Scientist: The target is a CoA-binding domain-containing protein from Actinomycetes: MDRYAAGVVHGMGDLAEEVLAAANTIAVVGLSRDPAKAAHGVPAALQAYGFRIIPVHPVADELLGEKVYRSLSDIPEPVDVVDVFRPAPEAAGIAEQAVAIGAKALWLQQGIVSPEARAIAEGAGLDYVEDRCMAVVRAVAGISKN

The starting minibinder has 66 residues: MTDEEFYQQMMFRGQAAIALTIKEARGEGKSRSEIEKEVYEVFQEFQKQMKEEYKEFKKEKKKSNE

Where do they meet?

Colleague: Two binder helices lie against a site that includes target residues Pro35 to Val42, a hydrophobic patch of Val136, Ala139 and Val140, and the charged Asp14, Glu17 and Arg132. All structures and outcomes here are computed, not measured.

Scientist: What does R32S/F43H do in the second helix?

Colleague: It is expected to hurt. Serine loses binder Arg32's salt bridges to target Asp14 and Glu17 and its hydrogen bond to the His10 backbone. The more polar histidine trades phenylalanine's contacts with target Gly41 and Val42 for Val136. Either substitution could be responsible.

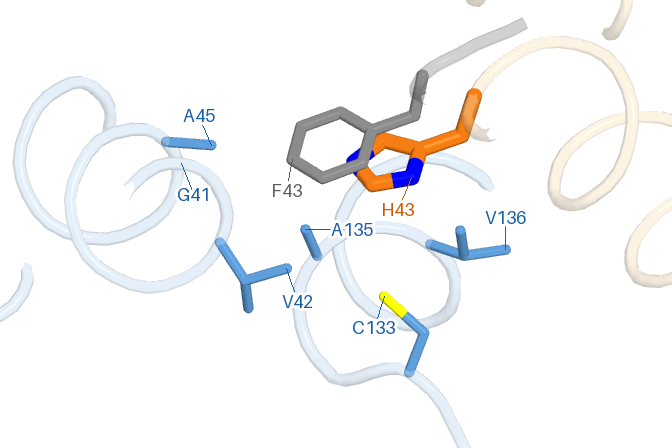
F43H near target Gly41, Val42 and Val136, with the old side chain gray, the new one orange and target residues blue. Only one of the repeated predictions is pictured each time, with dashes for its possible hydrogen bonds; the text follows the consensus of the predictions, so the two can differ.

Scientist: And R26H/I35Y, one in each helix?

Colleague: That is expected to hurt badly. Originally, binder Arg26 hydrogen-bonds to the backbone of target Val140, while binder Ile35 rests against the same valine. Histidine may lack the reach and tyrosine may crowd the spot, but this design cannot be placed reliably on the target.

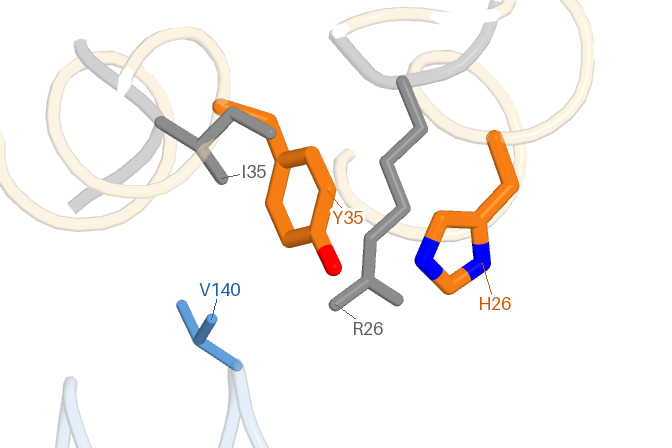
R26H and I35Y beside target Val140.

Scientist: What about Y7F/Y54F, removing a hydroxyl from each helix?

Colleague: The pair is expected to help, and becomes the running best. Binder Tyr7 only grazes target Pro35, whereas Phe7 settles against it, plausibly a good match of nonpolar rings. Binder position 54 has no lasting target contact either way, though its contribution cannot be excluded.

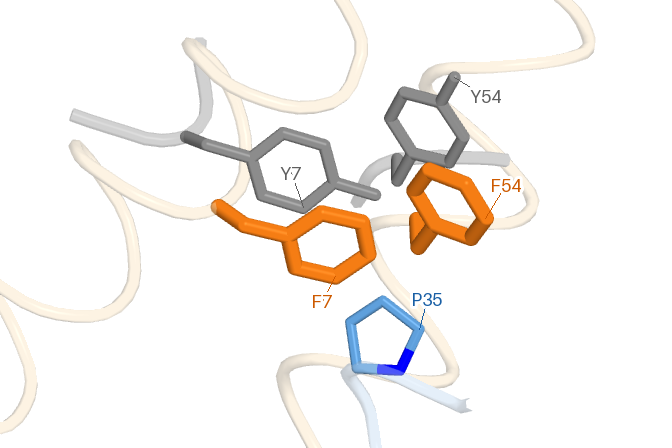
Y7F and Y54F, shown with target Pro35.

Scientist: From there, how does I22D/Y40F fare?

Colleague: It is expected to hurt greatly, and no dependable arrangement emerges. Binder Ile22 had covered target Ala139 and Val140, where burying aspartate's charge would probably be costly. Binder Tyr40, which had met target Gln110, Cys133 and Val136, also loses its hydroxyl, so the cause is uncertain.

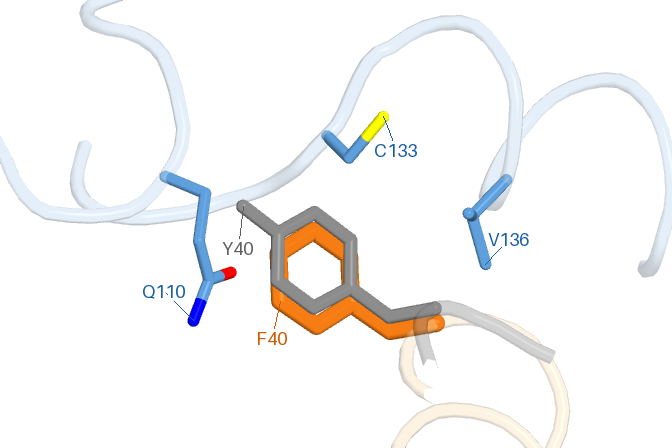
Y40F with target Gln110, Cys133 and Val136.

Scientist: And R26H/Y40M?

Colleague: These are expected to hurt. Binder His26 loses the hydrogen bond to target Val140, probably because it is too short. Binder Met40 keeps tyrosine's neighbours, although a flexible chain may fill the space differently. Binder Glu36 also slips off target Val136 and Val140.

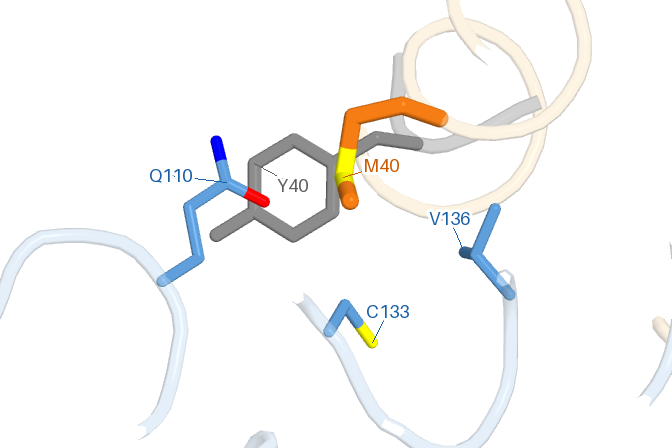
Y40M among target Gln110, Cys133 and Val136.

Scientist: What happens with F7M/R32S?

Colleague: Little difference is expected, so the running best stays. Binder Met7 gives up target Pro35, and binder Ser32 gives up contact with target Asp14 and the salt bridge to Glu17. The contacts don't explain why these losses are tolerated.

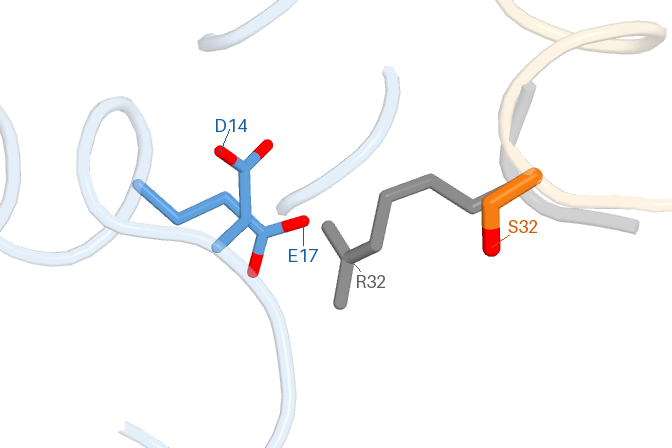
R32S opposite target Asp14 and Glu17.

Scientist: How about I22V/F43H?

Colleague: This design is expected to hurt considerably. One carbon smaller, binder Val22 only skims target Ala139 and Val140. Binder His43 swaps target Val42 for Val136, and binder Gln47 loses its hydrogen bond to the backbone of target Lys37. Histidine may be too polar for this valine-lined spot.

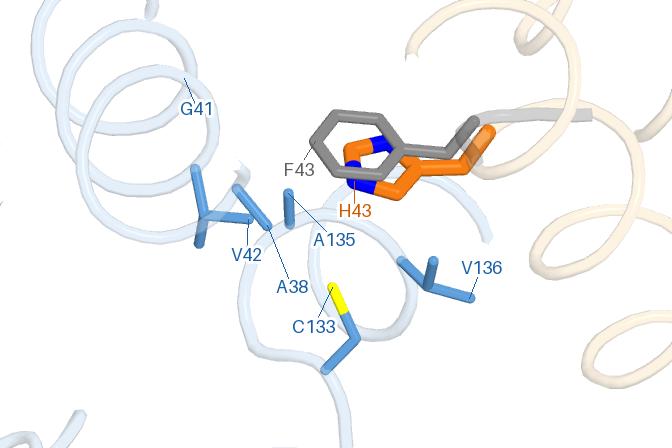
F43H near target Val42 and Val136.

Scientist: What does F7Y/E36D do?

Colleague: It is expected to hurt. Binder Tyr7 still meets target Pro35. Binder Asp36 keeps the salt bridge to target Arg132 and stays near the like-charged Asp14, but no longer reaches Val136 or Val140. Glutamate's extra methylene may provide useful packing alongside its charge.

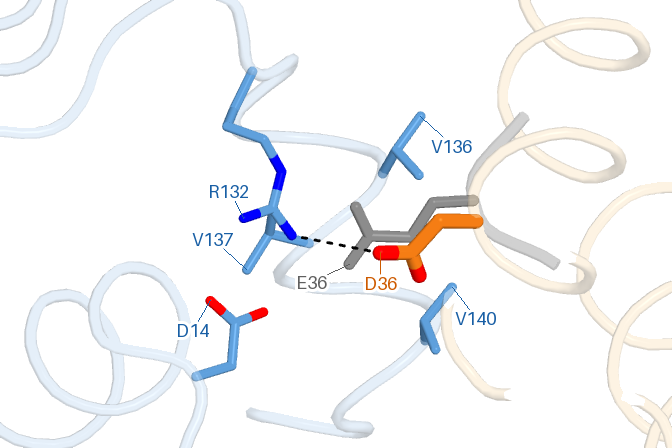
E36D with target Asp14, Arg132, Val136 and Val140.

Scientist: And F7Y/R26L, both in the first helix?

Colleague: Together they are expected to hurt. Contact with target Pro35 survives, but binder Leu26 has no side-chain donor for the backbone of target Val140. That suggests arginine's hydrogen bond matters, although the restored tyrosine could also contribute.

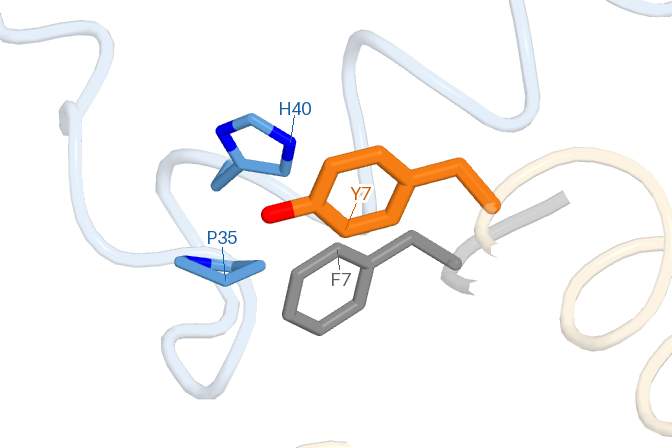
F7Y beside target Pro35 and His40.

Scientist: What about E36P/M50Y in the second helix?

Colleague: That is expected to hurt severely. Binder Pro36 touches target Val140 but loses Val136 and the Arg132 salt bridge. Proline also lacks a backbone amide hydrogen and may distort the helix. Binder Tyr50 covers target Pro35 and Ala36 more fully than methionine, without rescuing the design.

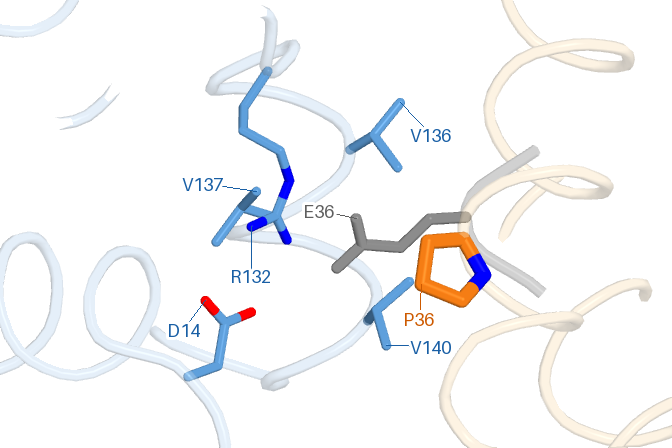
E36P near target Arg132, Val136 and Val140.

Scientist: How does E24K/V39A compare?

Colleague: It is expected to help, and both substitutions are carried forward. Binder position 24, in the first helix, reverses charge without engaging the target. In the second, binder Val39 had pressed against target Val136 and Val140, while Ala39 merely brushes Val136. These contacts leave the gain unexplained.

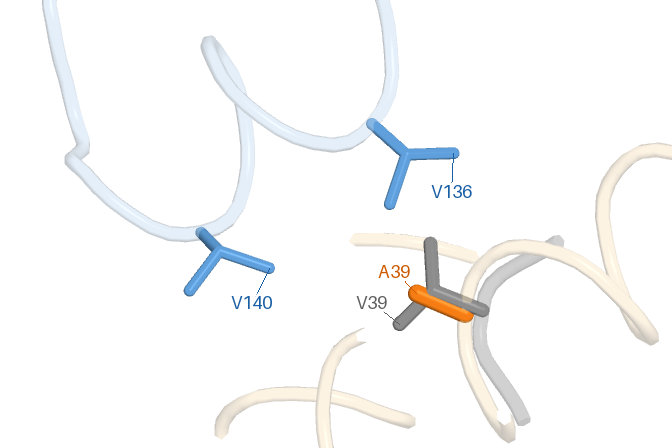
V39A facing target Val136 and Val140.

Scientist: And I22V/R32K on that background?

Colleague: The combination is expected to hurt. Binder Val22 holds target Val140 but loses Ala139. Binder Lys32 preserves arginine's contact with target Asp14 and salt bridge to Glu17. Both substitutions are conservative, and neither can be singled out.

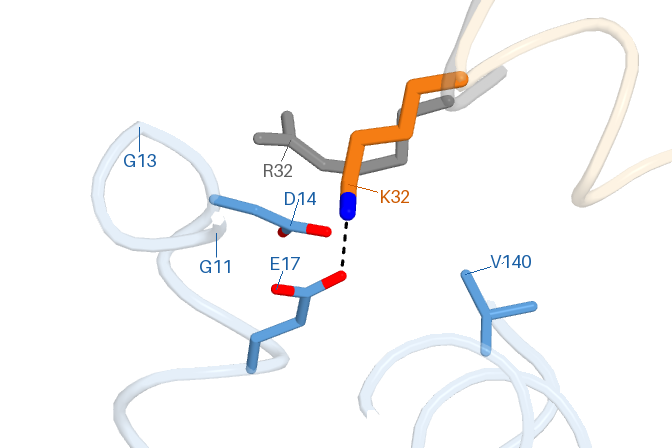
R32K with target Asp14 and Glu17.

Scientist: What about I22V/F43Y?

Colleague: This pair is expected to help, giving a new running best. Binder Val22 again keeps only target Val140, while binder Tyr43 exchanges target Ala38 and Val42 for Val136. Binder Met11 shifts from target Ala44 to Ala45 and Ala48, and binder Phe12 gains target Tyr49. Since I22V also appears in losing designs, tyrosine is the likelier contributor, though it is never tested alone. Histidine reaches target Val136 too, so that contact is no sufficient explanation.

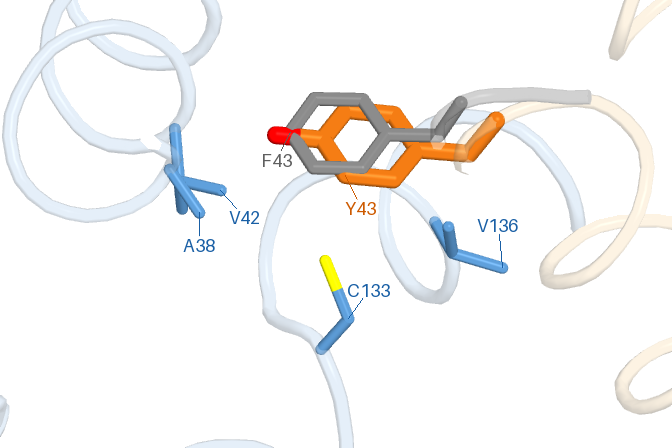
F43Y among target Ala38, Val42 and Val136.

Scientist: What does M11L/M50H do?

Colleague: It is expected to hurt substantially. In the first helix, branched Leu11 meets target Ala44 and Ala45 instead of Ala45 and Ala48. In the second, His50 loses methionine's contact with target Ala36. Methionine's flexible, nonpolar chain may reach these small alanines more easily.

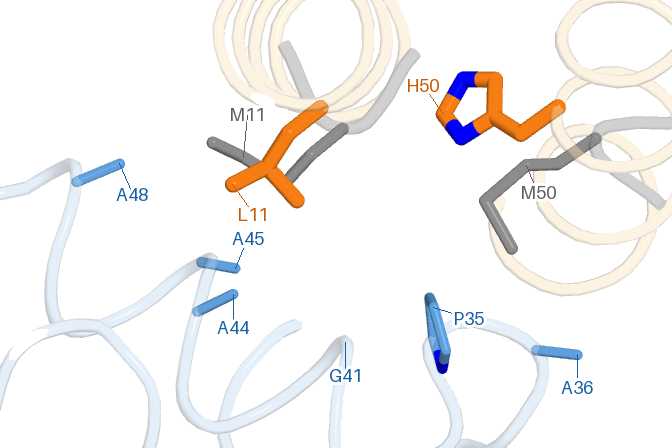
M11L and M50H with target Ala36, Ala44, Ala45 and Ala48.

Scientist: And M11L/K51E?

Colleague: That is expected to hurt as well. Binder Leu11 makes the same shift, and binder Phe12 loses target Tyr49. Binder Glu51, shorter than lysine and oppositely charged, now hardly reaches target Ala36. Either area could account for the decline.

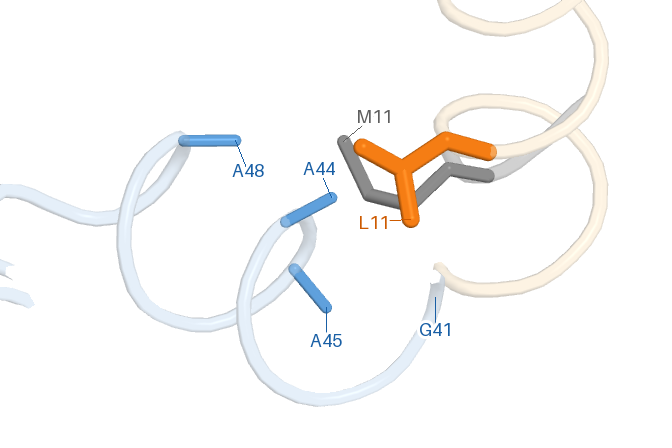
M11L beside target Ala44, Ala45 and Ala48.

Scientist: How does Y43F/M50H fare?

Colleague: It is expected to hurt a great deal. Binder Phe43 keeps target Val136 and adds Gly41, Val42, Cys133 and Ala135, so more contacts need not mean a better design. Binder His50 leaves target Ala36 and just grazes Pro35. Both designs containing M50H do very poorly, which casts suspicion on it without isolating it.

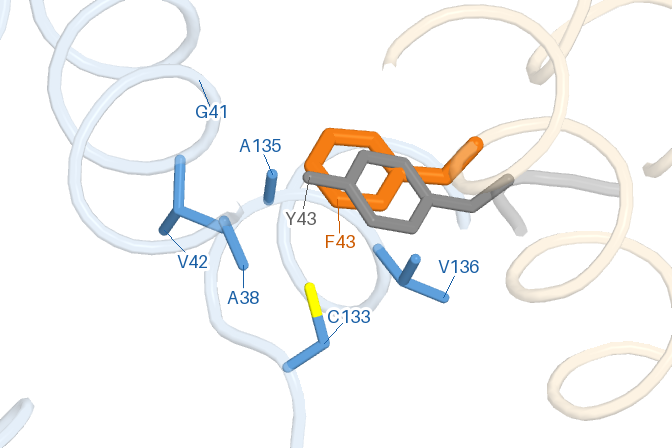
Y43F with target Gly41, Val42, Cys133, Ala135 and Val136.

Scientist: Which design is best overall?

Colleague: The one carrying Y7F/I22V/E24K/V39A/F43Y/Y54F, predicted to be far better than the start, with a confidently modelled interface: MTDEEFFQQMMFRGQAAIALTVKKARGEGKSRSEIEKEAYEVYQEFQKQMKEEFKEFKKEKKKSNE

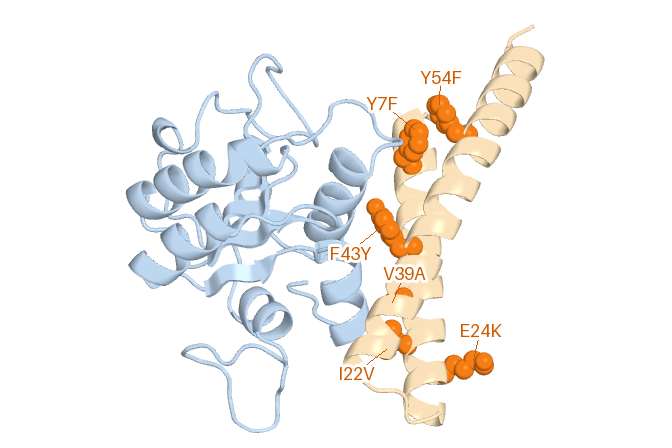
The whole final complex, with the target pale blue, the binder pale orange and side chains that differ from the start as orange spheres.

Scientist: So what does this target want from a binder?

Colleague: The predictions favor nonpolar packing supported by long polar side chains. On the binder's first helix, that means Phe7 against target Pro35, flexible Met11 over target Ala45 and Ala48, aromatic Phe12 against target Tyr49, and aliphatic Ile18 and Val22 on target Ala139 and Val140. Binder Gln15 and Arg26 supply hydrogen bonds to target Arg138 and the Val140 backbone, respectively.

On the second helix, they favor Glu36 paired with target Arg132, Tyr40 and Tyr43 around target Val136, and Gln47, Met50 and Lys51 beside target Ala36. Small Ala39 is accommodated, and binder Arg32's salt bridges appear dispensable in at least one setting.

Because substitutions come in pairs, the warnings are tentative. In the binder, the predictions argue against charge at 22, shorter residues at 26, aspartate or proline at 36, leucine at 11, and histidine at 43 or 50.